# Side-chain swaps in a minibinder against a DUF6314 protein

The target was a DUF6314 domain-containing protein from Coraliomargarita sinensis: MIKYLRGVSEDSINEQVFRFLEGEWIVHRRFEGSYRGSFSGKACFASEADTPSNYLYHEQGELIDGENKRFDAKQSYLYRLTEGKLEVLKQDGSAWEAMHVLEFQKQEGIATASHVHLCGDDHYATVYRVDLSRGWELSYTVNGPKKDYRIHTFYSRGTG

The starting design was a 77-residue minibinder: MEIDDARALAERLARERGLDADVRPGVDQSSGSKGENWVYFVLLTRRGREEEVMIDPDDTEEEAAAAINRALDVLLA

Modelled complex:
Amino acid sequence: MIKYLRGVSEDSINEQVFRFLEGEWIVHRRFEGSYRGSFSGKACFASEADTPSNYLYHEQGELIDGENKRFDAKQSYLYRLTEGKLEVLKQDGSAWEAMHVLEFQKQEGIATASHVHLCGDDHYATVYRVDLSRGWELSYTVNGPKKDYRIHTFYSRGTG
Amino acid sequence: MEIDDARALAERLARERGLDADVRPGVDQSSGSKGENWVYFVLLTRRGREEEVMIDPDDTEEEAAAAINRALDVLLA
């Protein structure tokens, strides 16, 4: 009874964000601080066969680094919707390991989630900001003894 | 081996074979935003076929050349 009622009532904000992410995106990214550069390209969140709670995220485009060197750049992750959270996983060999664990909170049409982790003396802070009517952005801040940079990524659906 | 050196090596090896292959540098950023965990590769393209050669910063020139030559062999087949 209780499971049935929850399954019929309303999507959580994490479910709403998950559905919003599906499909193709135009991606612009800037690296500022101790590492500099920019990226422009496209990304896609595609449903994984037989597992509708998963997206394979693929991104491809051009990186221009701080010395104006150009690279074909790519990035792949798994996005997984679970009860109460959205996980972003990176591939480690043949397995997937959680990189970010997100619980979105919504205020005035904007869904926000953050994740902080420590690696040695380095602090990594990530903020996802999703405007469910337009697009989304990702802010990544790295602070440490030898690292002080920020990464801002902006996602849009293009001309449509 | 650094990506600039690997790209130059790949260009030289392709040229020595007389192979009309395009050589471009690439980067796989799937390890997140940490920079030091990025995986660089050389992208070899010939007649619409592509081979990626991952470049390990600890590889010697001989090791990198072997990997590049294997990819060129695939593109020639």
């Amino acid at each position: 009874m209780i499971k049935y009622l929850r399954g019929v009532s309303e999507d959580s904000i994490n479910e709403q964000v998950f559905r919003f992410l599906e499909g193709e995106w135009i991606v612009h990214r800037r690296f500022e601080g101790s590492y500099r550069g920019s990226f422009s390209g496209k990304a896609c969140f595609a449903s994984e066969a037989d597992t509708p709670s998963n997206y394979l995220y693929h991104e491809q485009g051009e990186l221009i680094d701080g010395e104006n060197k150009r690279f074909d750049a790519k990035q792949s992750y798994l996005y997984r919707l679970t009860e109460g959270k959205l996980e972003v996983l990176k591939q480690d060999g043949s397995a997937w390991e959680a990189m970010h664990v997100l619980e979105f909170q919504k205020q005035e049409g904007i869904a926000t989630a953050s994740h902080v982790h420590l690696c040695g003396d380095d602090h990594y802070a990530t903020v996802y900001r999703v405007d469910l009517s337009r697009g989304w952005e990702l802010s990544y801040t790295v602070n440490g003894p030898k690292k002080d940079y920020r990464i801002h990524t902006f996602y849009s659906r293009g001309t449509g | 081996m650094e990506i600039d050196d690997a790209r130059a090596l790949a260009e030289r090896l392709a040229r020595e074979r007389g192979l009309d292959a395009d050589v471009r540098p690439g980067v796989d950023q799937s390890s997140g935003s940490k920079g030091e965990n990025w995986v660089y590769f050389v992208l070899l393209t010939r007649r619409g076929r592509e081979e990626e050669v991952m470049i390990d910063p600890d590889d010697t020139e001989e090791e990198a050349a072997a990997a590049i030559n294997r990819a060129l062999d695939v593109l020639l087949a």

Every structure and binding effect described here was computed, not measured.

The binder's first strand paired edge to edge with a target strand, Pro25, Val27 and Gln29 hydrogen bonding through their backbones to the target's Asp72 and Lys74. The binder's Ile3, Pro25, Val27 and Tyr40 gathered around the target's Phe71, and its Trp38 lay against the target's Phe31 and Tyr35. Salt bridges joined binder to target at Asp4–Lys69, Arg24–Asp72, Glu36–Lys147 and Glu52–Lys74. Each mutant was compared with the incumbent, the best design up to that point.

## S30P+E52Q

Predicted affinity decreased sharply with S30P+E52Q, and the model found no reliable pose. Binder loop residue Ser30 had hydrogen bonded to the backbone of the target's Ser76. Proline has no hydroxyl and restricts the backbone, while glutamine removed the charge facing the target's Lys74. Either swap could have been responsible.

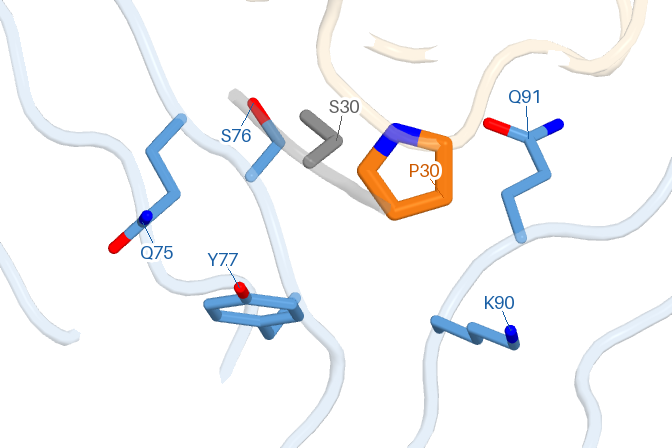
S30P near the target's Ser76 and Tyr77, overlaid on the incumbent's pose, with the old side chain gray, the new one orange and target residues blue. Dashes in these pictures mark polar contacts in a single prediction; the text follows the consensus of the predictions, so the two can differ.

## V27Y+K34D+W38Y

This mutant badly underperformed in silico. The binder's Tyr27 kept the strand pairing but traded the target's Ala73 for Leu63, and Tyr38 only grazed the aromatic patch that tryptophan had covered. Although Asp34 gained a hydrogen bond to the target's His117, the binder shifted and its Tyr40 left the target's Phe71, suggesting a poorer overall fit.

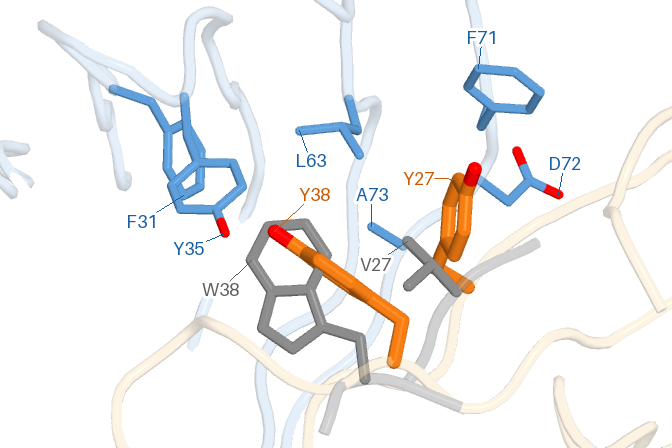
V27Y and W38Y with the target's Phe31, Tyr35, Leu63 and Phe71.

## Q29M+S33M

Q29M+S33M was predicted to boost binding and became the incumbent. In the binder's loop, Met29 preserved glutamine's backbone hydrogen bonds while packing against the target's Phe39, Ala73 and Gln75. Met33 reached the target's Leu138 and Tyr140, where serine had made little contact. Flexible, nonpolar side chains plausibly suited these largely hydrophobic surfaces, though their separate contributions were unknown.

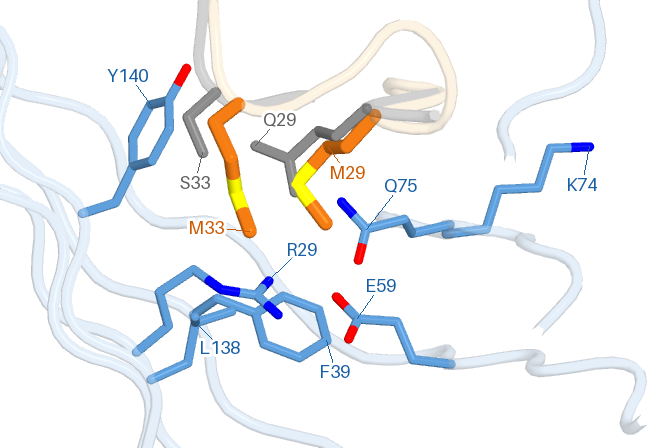
Q29M and S33M with the target's Phe39, Gln75, Leu138 and Tyr140.

## D4I+R24N+S31V

The model rated this mutant far less likely to bind and could not place it confidently. The swaps at binder positions 4 and 24 removed the charges paired with the target's Lys69 and Asp72. Valine also put a branched side chain at loop position 31, whose backbone had bonded to the target's Lys90.

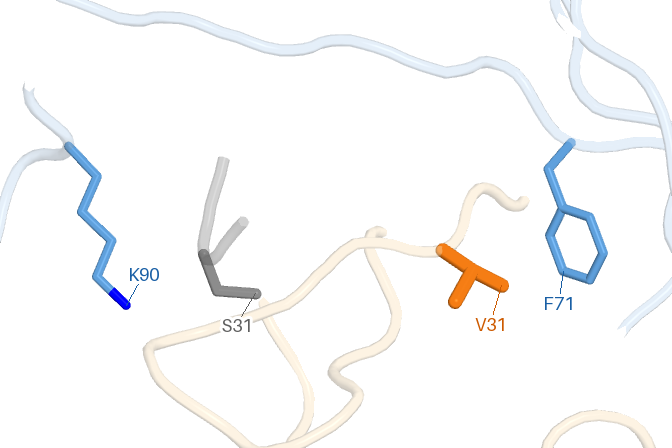
S31V with the target's Phe71 and Lys90, overlaid on the incumbent's pose.

## F41I+E52M

Predicted binding was much weaker for F41I+E52M. On the binder's second strand, Phe41 had rested against the target's Lys74, but isoleucine made no lasting contact. Met52, on the third strand, touched that lysine without a salt bridge. The binder's Trp38 and Tyr40 also lost the target's Phe31 and Phe71, respectively, so the disturbance spread beyond the swaps.

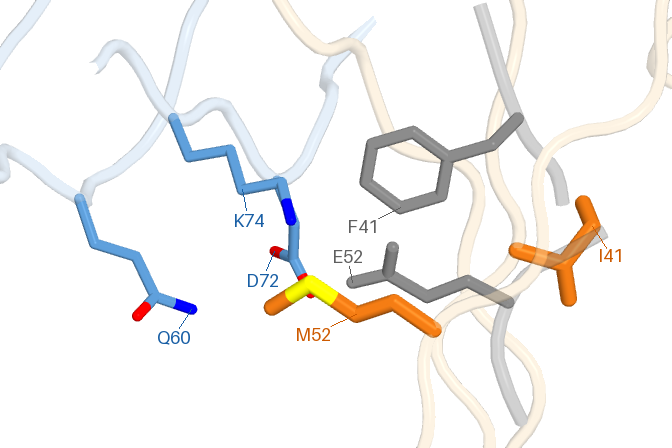
E52M and F41I with the target's Gln60, Asp72 and Lys74.

## S31T+F41L

S31T+F41L was predicted to diminish binding greatly. The binder's Thr31 lost the backbone bond to the target's Lys90, and Leu41, like isoleucine before it, failed to hold Lys74. A flat ring may support lysine's long hydrocarbon chain better than a branched group does, although neither mutant tested position 41 alone.

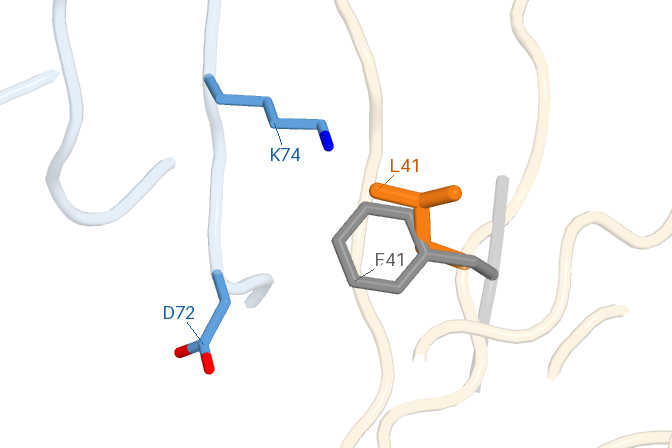
F41L with the target's Asp72 and Lys74.

## R24A+E36I+E52K

This combination fell far behind in silico, with no dependable pose. Each swap altered a binder residue that had formed a salt bridge: Arg24 with the target's Asp72, Glu36 with Lys147 and Glu52 with Lys74. Removing or reversing these charges together probably spoiled the electrostatic match.

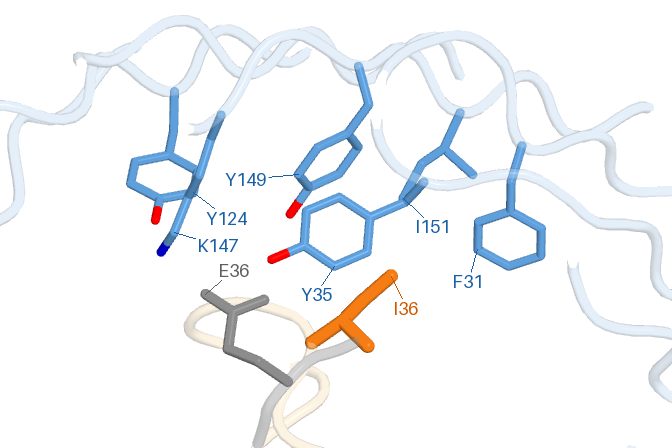
E36I near the target's Tyr35 and Lys147, overlaid on the incumbent's pose.

## M33R+F41W+L43S

Predicted affinity decreased with M33R+F41W+L43S. The binder's Arg33 exchanged methionine's packing for a hydrogen bond to the target's Tyr124, but brought a positive charge close to Lys147, a possible source of repulsion. The binder's Trp41 maintained contact with the target's Lys74, whereas Ser43 lost leucine's light touch on Asp72.

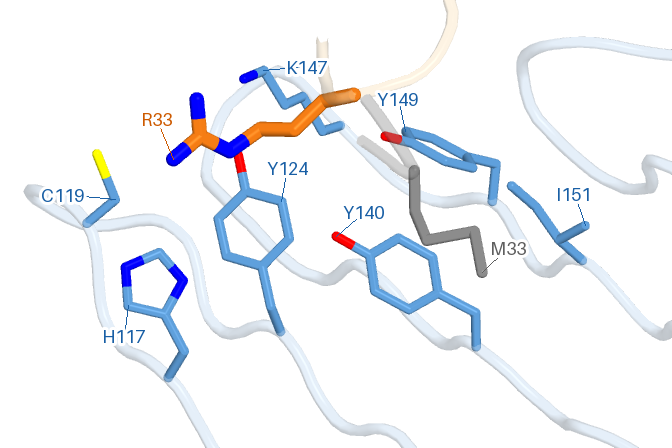
M33R with the target's Tyr124, Tyr140 and Lys147.

## D4S+D28E

D4S+D28E was much less likely to bind, by the model, which produced no trustworthy pose. Serine in the binder's first helix could not replace the salt bridge to the target's Lys69. Glutamate retained the charge at binder position 28 but lengthened a side chain that had fitted against the target's Lys74.

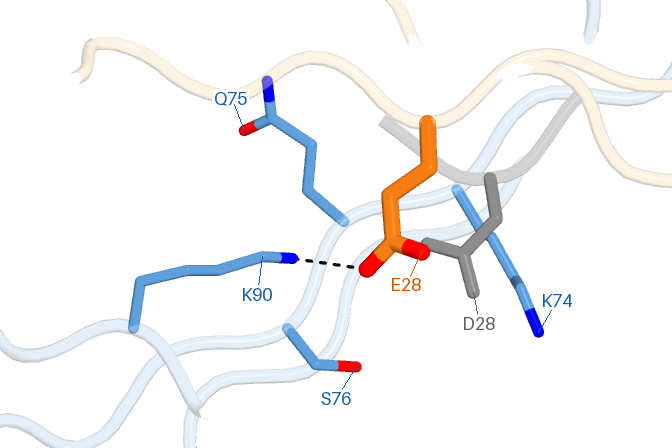
D28E with the target's Lys74, Gln75, Ser76 and Lys90.

## D28N+S30R+G32K

Here predicted binding was far weaker. The binder's Arg30 reached the target's Tyr77, Lys90 and Gln91, and its Lys32 reached Tyr35 and Leu63. However, Asn28 scarcely met the target's Lys74, the bond from position 30 to Ser76 disappeared, and Met29 lost its backbone bond to Gln75. The new contacts apparently did not compensate for loosening the end of the paired strand.

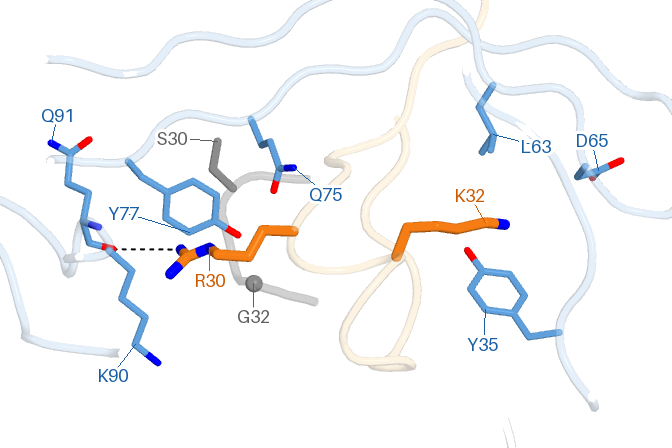
S30R and G32K with the target's Tyr35, Leu63, Tyr77 and Lys90.

## I3V+V27P

I3V+V27P underperformed severely in silico and had no convincing pose. Proline lacks a backbone NH, so at binder position 27 it could not reproduce valine's pairing with the target's Asp72 and Lys74. That was a likely cause, although shortening the binder's Ile3 may also have reduced packing on the target's Phe71.

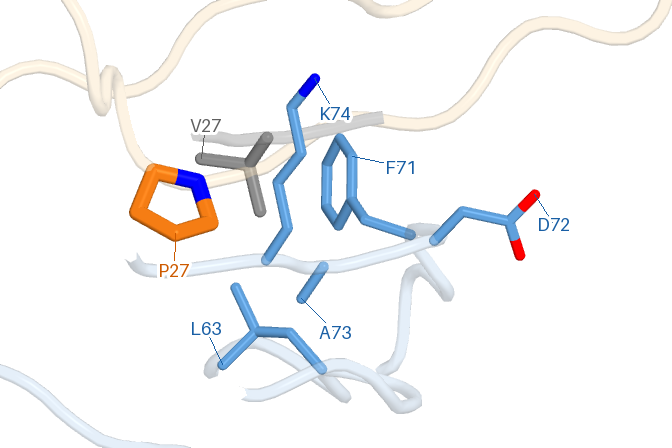
V27P near the target's Asp72 and Lys74, overlaid on the incumbent's pose.

## G32Q+K34P

Predicted affinity increased with G32Q+K34P, which replaced the incumbent. Where glycine had offered almost nothing, the binder's Gln32 packed against the target's Met99 and Tyr140, hydrogen bonded to His100 and bonded through its backbone to Tyr149. Lys34 had leaned on the target's Tyr124; Pro34 instead nestled among Phe31, Tyr35, Tyr149 and Ile151.

Proline's nonpolar ring plausibly suited that aromatic pocket and may have steadied the loop. The pair prevailed even though the binder's Met33 lost the target's Tyr140 and its Ser31 lost Lys90.

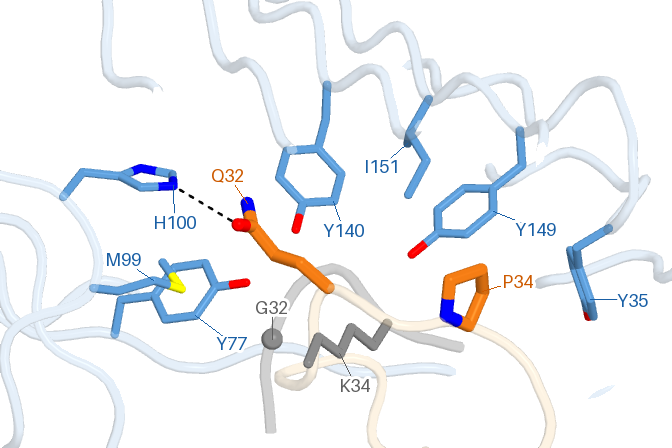
K34P and G32Q with the target's Tyr35, His100, Tyr149 and Ile151.

## P25R+F41Y

P25R+F41Y was predicted to diminish binding markedly, and its placement was unreliable. The binder's Pro25 had covered the target's Phe71 and paired with Asp72, while Phe41 had lain against Lys74. Arginine added charge and flexibility, and tyrosine added a hydroxyl, but the contacts offered no clear explanation.

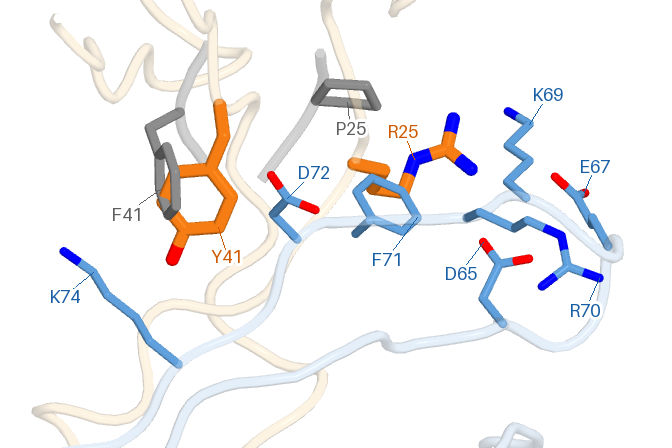
F41Y and P25R near the target's Phe71, Asp72 and Lys74, overlaid on the incumbent's pose.

## P25R+M33S

The model judged this pair far less likely to bind, again without a credible pose. Binder residue Met33 had by then only brushed the target's Tyr124, Lys147 and Tyr149, so shortening it removed little direct contact. Which swap mattered, or whether both did, remained unclear.

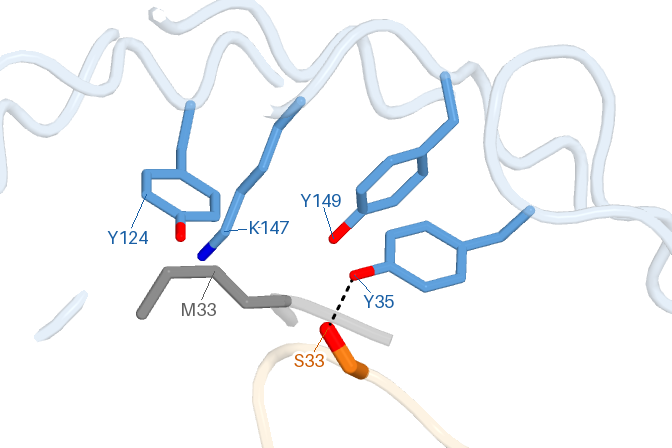
M33S with the target's Tyr35, Tyr124, Lys147 and Tyr149.

## D4N+D28H

Predicted affinity dropped steeply with D4N+D28H. The binder's Asn4 and His28 only skimmed the target's Lys69 and Lys74, respectively, and its Val27 lost Leu63 and Phe71. Both swaps removed a negative charge beside a lysine, which may have helped keep the strand seated.

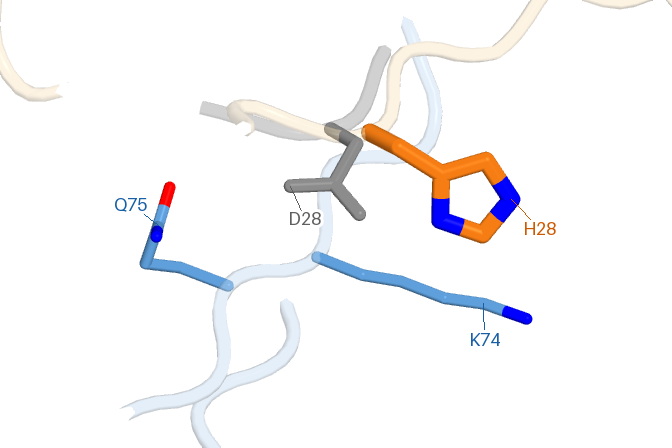
D28H with the target's Lys74 and Gln75.

## P25R+F41Y+E52R

This mutant outperformed the incumbent in silico and took its place. The binder's Arg25 kept proline's backbone pairing and its packing on the target's Phe71, while also reaching Lys69. Tyr41 stayed against the target's Lys74 and added hydrogen bonds to the side chain and backbone of Asp72. Arg52 gave up glutamate's salt bridge with Lys74 for one with Asp72, which the binder's Arg24 now merely packed against.

Because P25R+F41Y had fared poorly on the same incumbent, E52R made the difference in this background. Arginine probably complemented the tyrosine around the target's Asp72; whether it would help alone was untested.

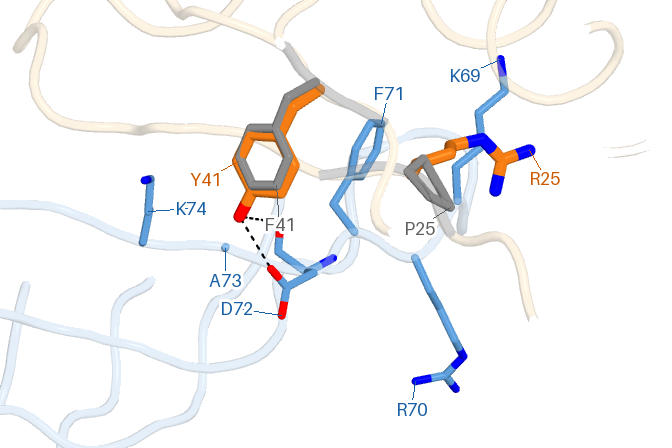
P25R and F41Y with the target's Lys69, Phe71, Asp72 and Lys74.

## M29K+P34V+R52K

Predicted binding was considerably weaker for this mutant, and the pose moved. The binder's Lys29 kept its backbone pairing with the target's Lys74 but lost methionine's hydrophobic packing. Val34 left the aromatic pocket for the target's Met99, and Lys52 failed to retain the salt bridge to Asp72. Any of these losses could have contributed.

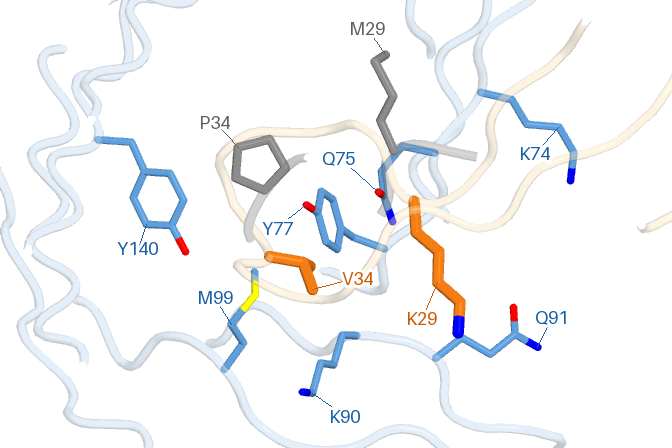
M29K and P34V with the target's Lys74, Gln75, Met99 and Tyr140.

## What this target wants from a binder

The best design carried P25R+Q29M+G32Q+S33M+K34P+F41Y+E52R and had a confidently modelled interface, with predicted binding far stronger than at the start.

Its sequence was: MEIDDARALAERLARERGLDADVRRGVDMSSQMPGENWVYYVLLTRRGREERVMIDPDDTEEEAAAAINRALDVLLA

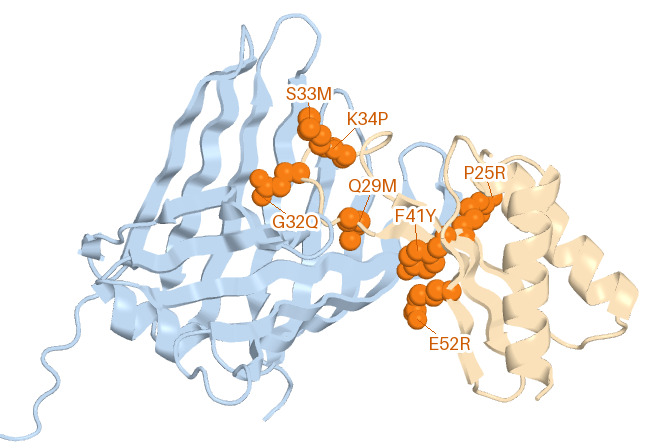
The final complex, with the target pale blue, the binder pale orange and side chains that differ from the start as orange spheres.

The predictions favored intact backbone pairing from binder positions 25, 27 and 29 to the target's Asp72 and Lys74. Around that pairing, they favored hydrophobic packing: Ile3, Val27 and Tyr40 on the target's Phe71, Met29 against Phe39, Leu63 and Ala73, and Pro34 and Trp38 against Phe31 and Tyr35.

Polar groups were favored where they had partners: the binder's Asp4 and Asp28 beside the target's Lys69 and Lys74, Ser30 at Ser76, and Gln32 at His100. Tyr41 and Arg52 converged on the target's Asp72 and, together with Arg25, were best treated as a set.

The predictions argued against proline at binder positions 27 or 30, branched aliphatic residues at 41, replacing the aspartates at 4 and 28, and positive charge at 29 or 33. Since every mutant combined swaps, these preferences were inferences about combinations rather than verdicts on single residues.